# Nanobody substitutions at the interface with sporulation protein YabP

The target is sporulation protein YabP from Eubacteriales.

Target sequence: MEDRIMKNHKISLFNRGSGSISGVREVISFDLNEIILDTEQGLLMIHGEDLHVTRLTVEKGEVEIEGVVDSFVYSDSGPGKGEKGGIMRRLFR

Starting nanobody, numbered sequentially like the target: QVQLVESGGGVVQPGRSLRLSCAASGSISGIIQMGWYRQAPGKQRELVASITNSGSYTNYADSVKGRFTISRDNSKNTMYLQMNSLKPEDTAVYYCYANQLPIGDGPVLEPYRYWGQGTQVTVSS

All structures and binding effects described here are computed predictions, not measurements.

## The CDR2 and CDR3 loops

The first mutant combines Tyr57 to Gln, Pro107 to Val and Pro111 to Ala, and predicted binding moves downward from the starting design. No reliable pose emerges. In the starting binder, Tyr57 of CDR2 hydrogen-bonds to target Asp38 and lies against a largely nonpolar patch including Ile28, Leu43, Pro79, Met88 and Phe92. The two CDR3 prolines rest on target His52 and Phe30. Losing these ring surfaces may explain the decline.

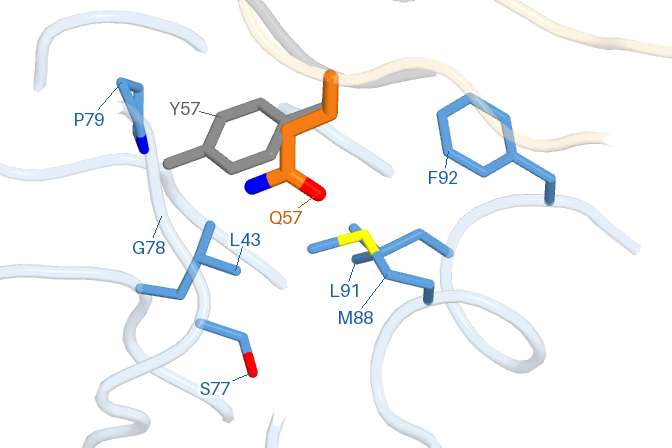
Tyr57 to Gln overlaid on the earlier pose, with the old side chain gray, the new one orange, and target residues including Leu43, Met88 and Phe92 blue. In every panel, a dashed line is a polar contact in that particular model; the text goes by what most predictions agree on, which may be fewer bonds.

After Thr52 to Ser, Ser56 to Arg and Ile103 to Leu, predicted binding improves. Ser52 gives up threonine's contact with target Ile28 but hydrogen-bonds to Glu26. Arg56 keeps the contact with target Pro79 and adds salt bridges to Glu26 and Asp38, despite the like charge of Arg25 nearby. Leu103 still touches target Leu56, and the binder's Asn53 gains a backbone hydrogen bond to Glu26. Better pairing with the acidic residues is the likely benefit, and this mutant becomes the running best.

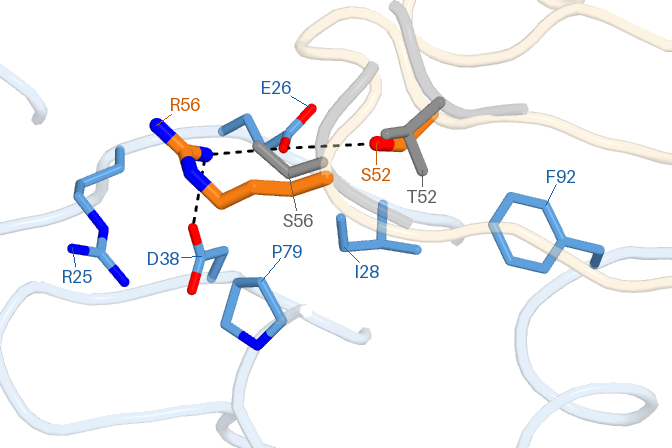
Ser56 to Arg and Thr52 to Ser, with target Arg25, Glu26, Asp38 and Pro79.

Introduced into the running best, Asn59 to Phe and Leu109 to Ile produce a predicted gain in binding. In CDR2, Phe59 retains asparagine's contacts with target Met88 and Phe92 and adds Arg89, plausibly because a broad ring covers this helical surface better. In CDR3, Ile109 meets target Leu32 and His52 as leucine did. Both substitutions are kept.

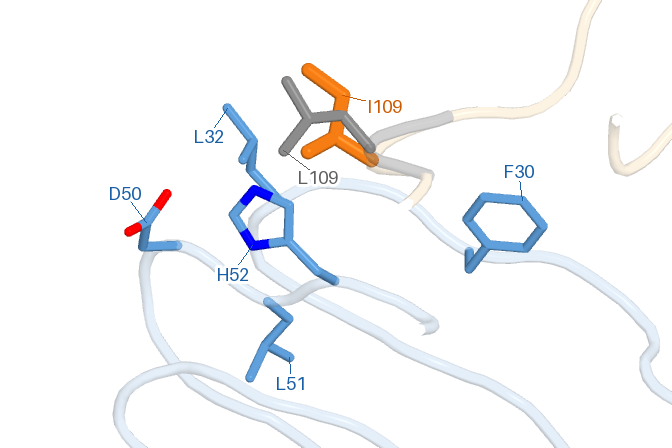
Leu109 to Ile, with target Phe30, Leu32 and His52.

For Tyr57 to Arg with Gly106 to Glu, the predicted outcome is a large loss of affinity. Arg57 forms salt bridges with target Asp38 and Asp76, but sits near Arg25 and no longer reaches Pro79, Met88 or Phe92. Glu106 finds no stable partner where glycine grazed target Val53. The binder's Gln33 also loses its hydrogen bonds to the target backbone. The new charge pairs apparently cannot make up for these losses.

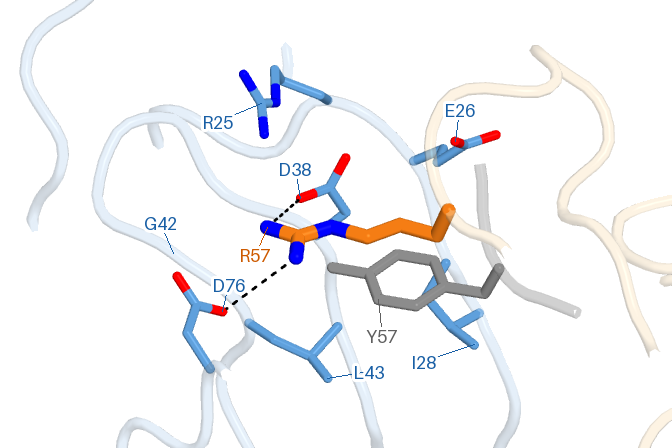
Tyr57 to Arg, with target Arg25, Ile28, Asp38, Leu43 and Asp76.

With Pro107 to Asp and Pro111 to Thr, binding drops in the model. Pro107 lay against target His52 and Thr54, whereas aspartate only brushes Thr54. Thr111 keeps little of the contact with target Phe30, and the binder's Ile109 comes away from target Leu32. CDR3 seems to fit less closely with this pair of polar replacements.

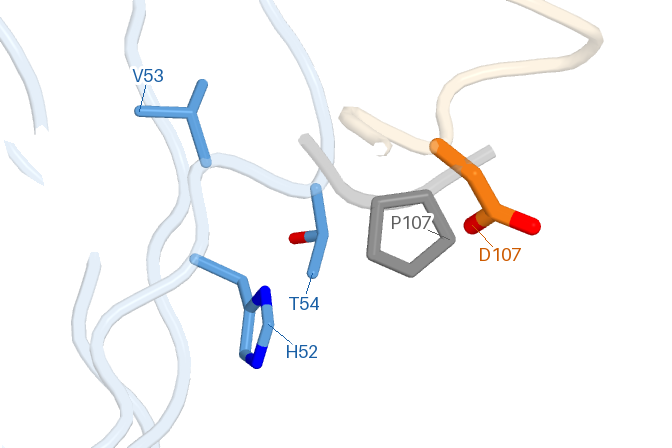
Pro107 to Asp, with target His52, Val53 and Thr54.

## CDR1 and the neighboring loops

Were the binder to take on Ile32 to Phe, Gln33 to Asp and Thr58 to Val, the expected result would be a loss of binding. The pose shifts, and Phe32 meets target Leu56 instead of Val27 and Phe30. Gln33 hydrogen-bonded to the backbone of target Ile28 and Leu91, but Asp33, shorter and lacking a side-chain donor, only rests on Ser29. Val58 loses threonine's faint contacts. New contacts between the binder's Asn99 and target Phe30 appear not to compensate.

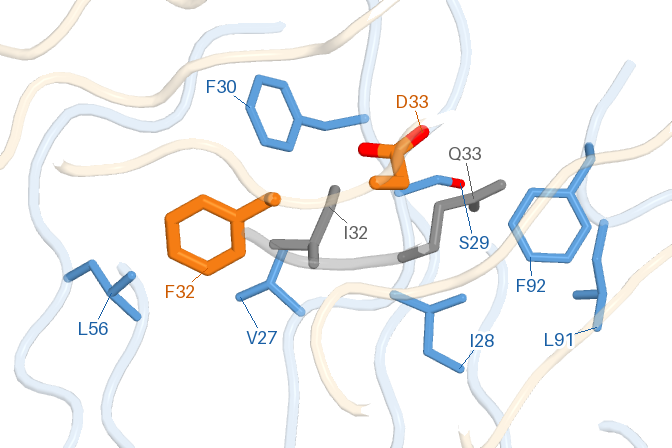
Gln33 to Asp and Ile32 to Phe, with target Val27, Ile28, Phe30, Leu56 and Leu91.

For Ile32 to Leu with Ile51 to Tyr, the direction of predicted binding is upward. The binder's Leu32 preserves the contacts with target Val27 and Phe30, and position 51 only skims target Phe92 before and after. Tyr57 gains target Leu91, while two CDR3 contacts lapse. The contacts do not clearly explain the gain. This mutant becomes the running best.

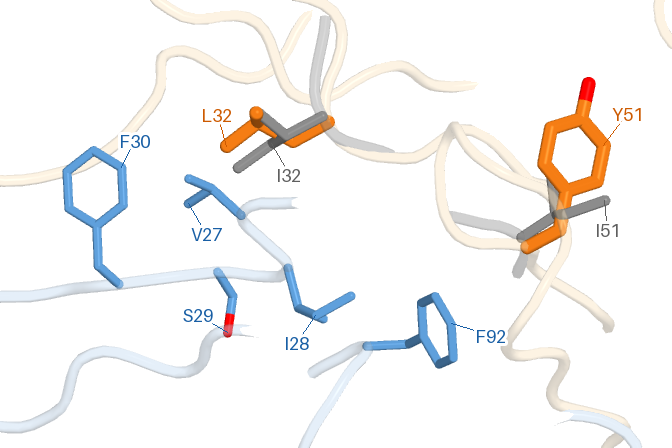
Ile32 to Leu and Ile51 to Tyr, with target Val27, Phe30 and Phe92.

After Ser54 to Tyr and Pro107 to Gln, modelled binding deteriorates sharply. In CDR2, Tyr54 keeps the backbone hydrogen bond to target Glu26 but replaces serine's side-chain bond with simple packing. Gln107 loses target His52 and scarcely reaches Thr54. The binder's Leu32 and Ile109 each lose a nonpolar contact too, suggesting a wider loosening.

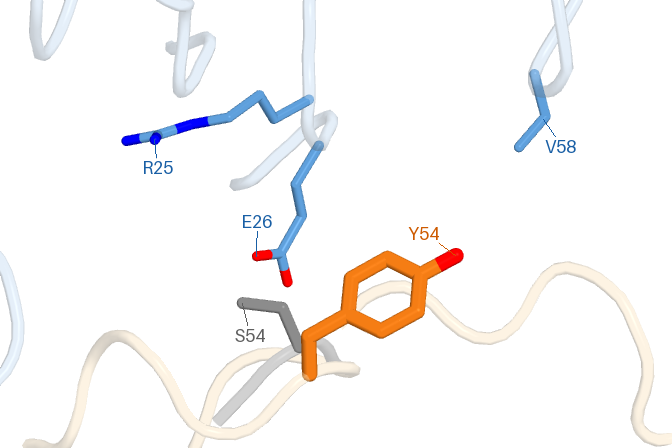
Ser54 to Tyr, with target Arg25, Glu26 and Val58.

Introducing Leu32 to Val, Tyr57 to Phe and Leu101 to Gln produces a large predicted loss of binding. The complex cannot be modelled with confidence. Phenylalanine lacks the hydroxyl that bonded to target Asp38, while both replaced leucines, in CDR1 and CDR3, touched target Phe30. Any of the three substitutions could be responsible.

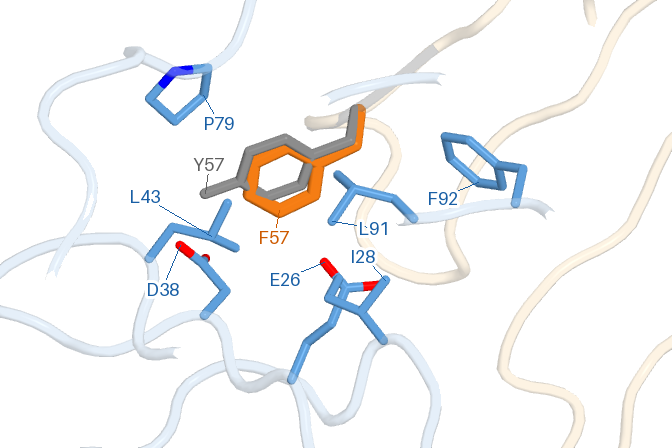
Tyr57 to Phe overlaid on the earlier pose, with target Ile28, Asp38, Leu43 and Phe92.

For Asn53 to Asp with Tyr57 to Val, the predicted outcome is a severe loss of affinity, again without a dependable pose. Asp53 puts a negative charge on a residue whose backbone bonded to target Glu26, which may cause repulsion. Valine is probably too small to span the surface that Tyr57 covered.

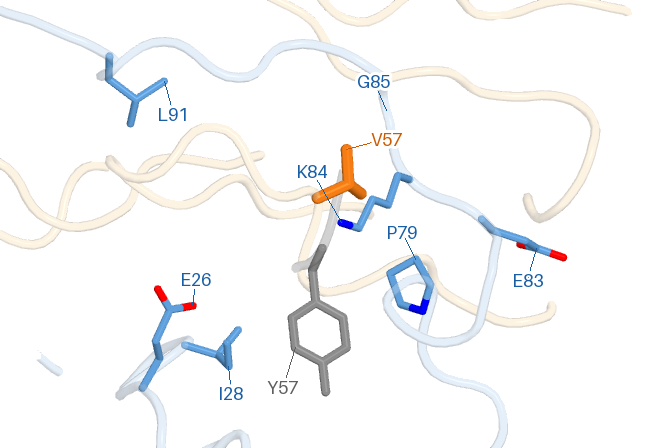
Tyr57 to Val, with target Glu26, Ile28, Pro79 and Leu91.

## The CDR3 edge and the CDR2 core

With Gly106 to Ser, Pro107 to Ala and Ile109 to Phe, binding holds about steady in the model. Ser106 makes only glancing contacts with target Val53 and Thr54. Ala107 keeps target His52 but not Thr54, and Phe109 meets target Leu32 and His52 as isoleucine did. This edge appears tolerant as long as those nonpolar contacts persist. The running best is unchanged.

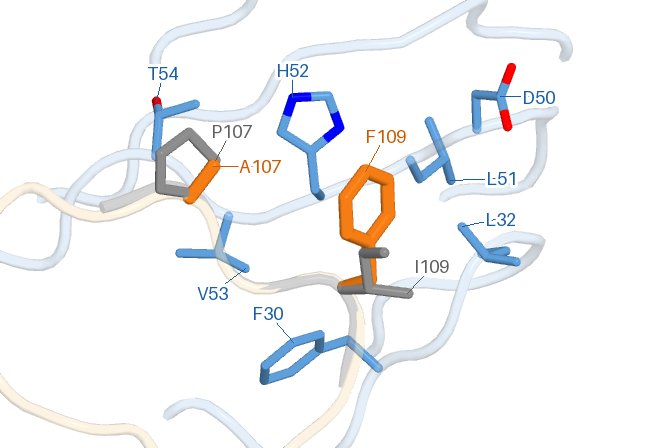
Ile109 to Phe and Pro107 to Ala, with target Leu32, His52 and Thr54.

Were the binder to adopt Tyr51 to Leu, Ser52 to Met and Arg56 to Leu, predicted binding would fall steeply. Position 51 stays marginal. Met52 adds packing against target Ile28 but loses the hydrogen bond to Glu26, and the binder's Leu56 forfeits the salt bridge to Asp38. Gln33 loses both its bonds to the target backbone. Nonpolar side chains seem poorly matched to this acidic patch.

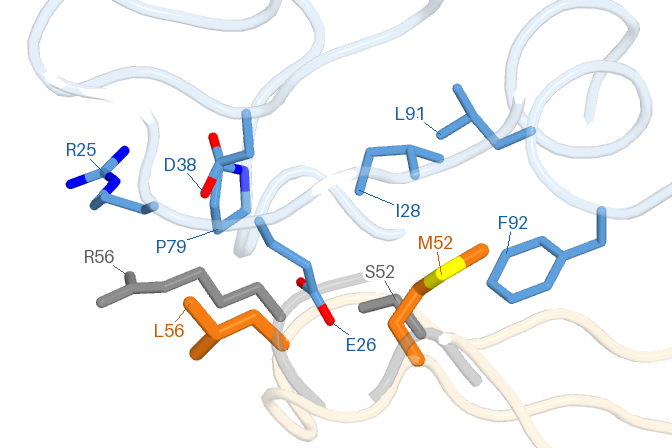
Arg56 to Leu and Ser52 to Met, with target Glu26, Ile28, Asp38 and Pro79.

Gln33 to His with Tyr57 to Leu sends predicted binding downward. His33 still touches target Phe92 but makes neither of glutamine's hydrogen bonds. Leu57 reaches target Ile28, Ser77 and Met88, covering less than tyrosine and offering nothing to Asp38. The loss of polar anchors in both loops is a plausible cause.

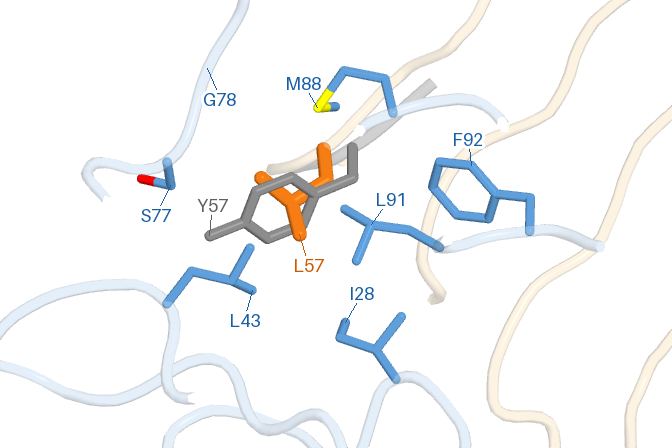
Tyr57 to Leu, with target Ile28, Ser77, Met88 and Phe92.

After Tyr51 to Trp and Tyr57 to Leu, computed binding deteriorates greatly. Trp51 remains at the fringe of target Phe92, and Leu57 retains only target Ile28 and Phe92. The binder's Arg56 also leaves target Pro79. Gln33 is not substituted here, which strengthens the case against leucine at 57, although tryptophan may contribute.

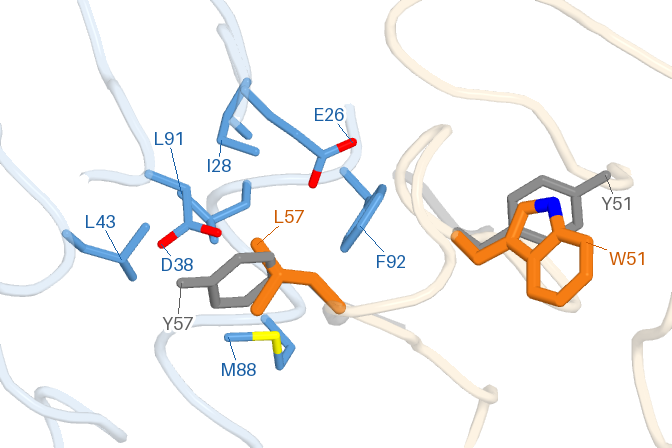
Tyr57 to Leu and Tyr51 to Trp, with target Ile28, Asp38, Leu43 and Phe92.

Introduced together, Ser50 to Thr, Ser54 to Arg and Phe59 to Leu produce a large predicted loss of binding. No trustworthy pose is found. Ser50 sat against target Phe92, Ser54 bonded to Glu26, and Phe59 covered Glu83, Met88, Arg89 and Phe92. Crowding at the former serines or reduced coverage at 59 could each matter.

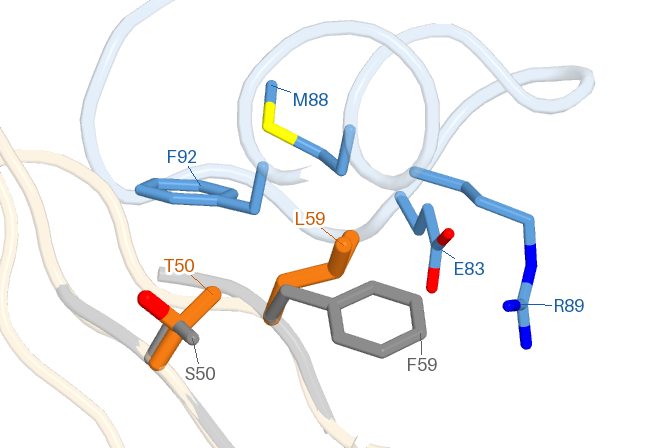
Phe59 to Leu and Ser50 to Thr overlaid on the earlier pose, with target Glu83, Met88, Arg89 and Phe92.

For Ser54 to Asp with Phe59 to Tyr, the predicted outcome is a heavy loss of affinity. Asp54 loses serine's hydrogen bonds to target Glu26 and brings its negative charge close to both Glu26 and Asp38. The binder's Ser52 loses its bond to Glu26 as well. Tyr59 keeps all of phenylalanine's partners except target Glu83, so charge repulsion is the likelier cause.

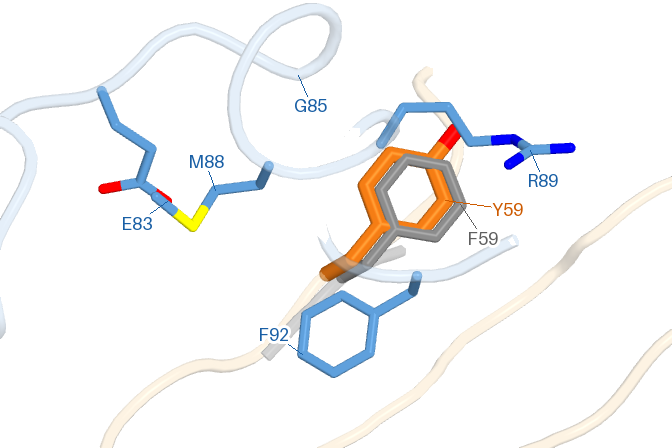
Phe59 to Tyr, with target Glu83, Met88, Arg89 and Phe92.

With Leu101 to Phe, Pro111 to Asn and Arg113 to Ile, all in CDR3, binding rises in the model. Phe101 touches target Leu56 instead of Phe30. Asn111 preserves the packing on target Phe30 and adds hydrogen bonds to its backbone and to Arg93, bonds that threonine did not make here. Ile113 trades a bond to the backbone of Arg93 for packing, and removes a positive charge beside it. Gln33 gains a bond to that backbone, while three binder residues lose contact with target Phe92. The richer network around Arg93 may account for the gain, and all three substitutions are kept.

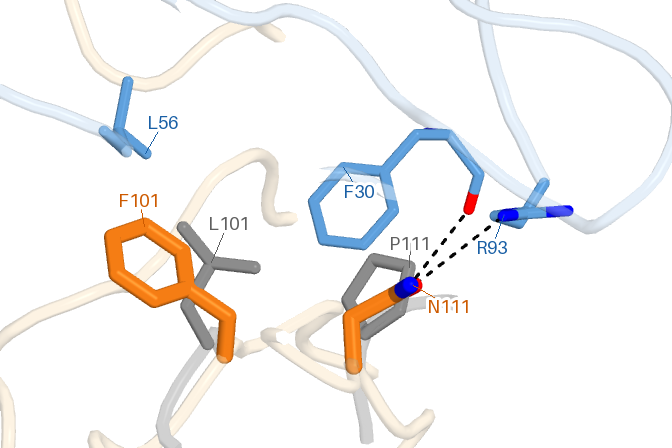
Pro111 to Asn and Leu101 to Phe, with target Phe30, Leu56 and Arg93.

## The assembled interface

This last mutant is the best design overall, with a confidently modelled interface and far better predicted binding than the start. It carries Leu32, Tyr51, Ser52, Arg56, Phe59, Phe101, Leu103, Ile109, Asn111 and Ile113.

Final sequence: QVQLVESGGGVVQPGRSLRLSCAASGSISGILQMGWYRQAPGKQRELVASYSNSGRYTFYADSVKGRFTISRDNSKNTMYLQMNSLKPEDTAVYYCYANQFPLGDGPVIENYIYWGQGTQVTVSS

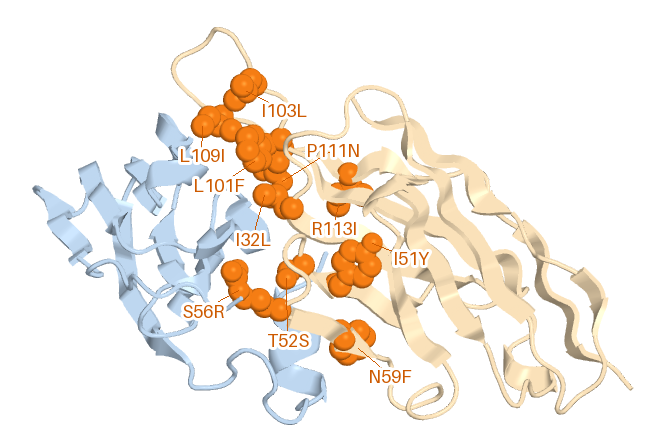
The final complex, with the target pale blue, the binder pale orange and the side chains that differ from the start as orange spheres.

Because substitutions always come in groups, individual preferences are inferences. The predictions favor a CDR2 that meets target Glu26 and Asp38 with small hydroxyl side chains at 52 and 54 and arginine at 56. They favor tyrosine at 57, which combines a hydrogen bond to Asp38 with broad nonpolar coverage, and phenylalanine at 59 against target Met88, Arg89 and Phe92.

In CDR1, they favor leucine at 32 against target Val27 and Phe30, and glutamine at 33 to reach the target backbone. In CDR3, they favor a large nonpolar residue at 109, and Phe101, Asn111 and Ile113 as a set facing target Leu56, Phe30 and Arg93.

The predictions argue against acidic residues near target Glu26, bulky residues at binder position 54, nonpolar replacements at 52 and 56, and polar ones at 107. They also argue against replacing Gln33 or Tyr57, since every mutant that does so has weaker predicted binding.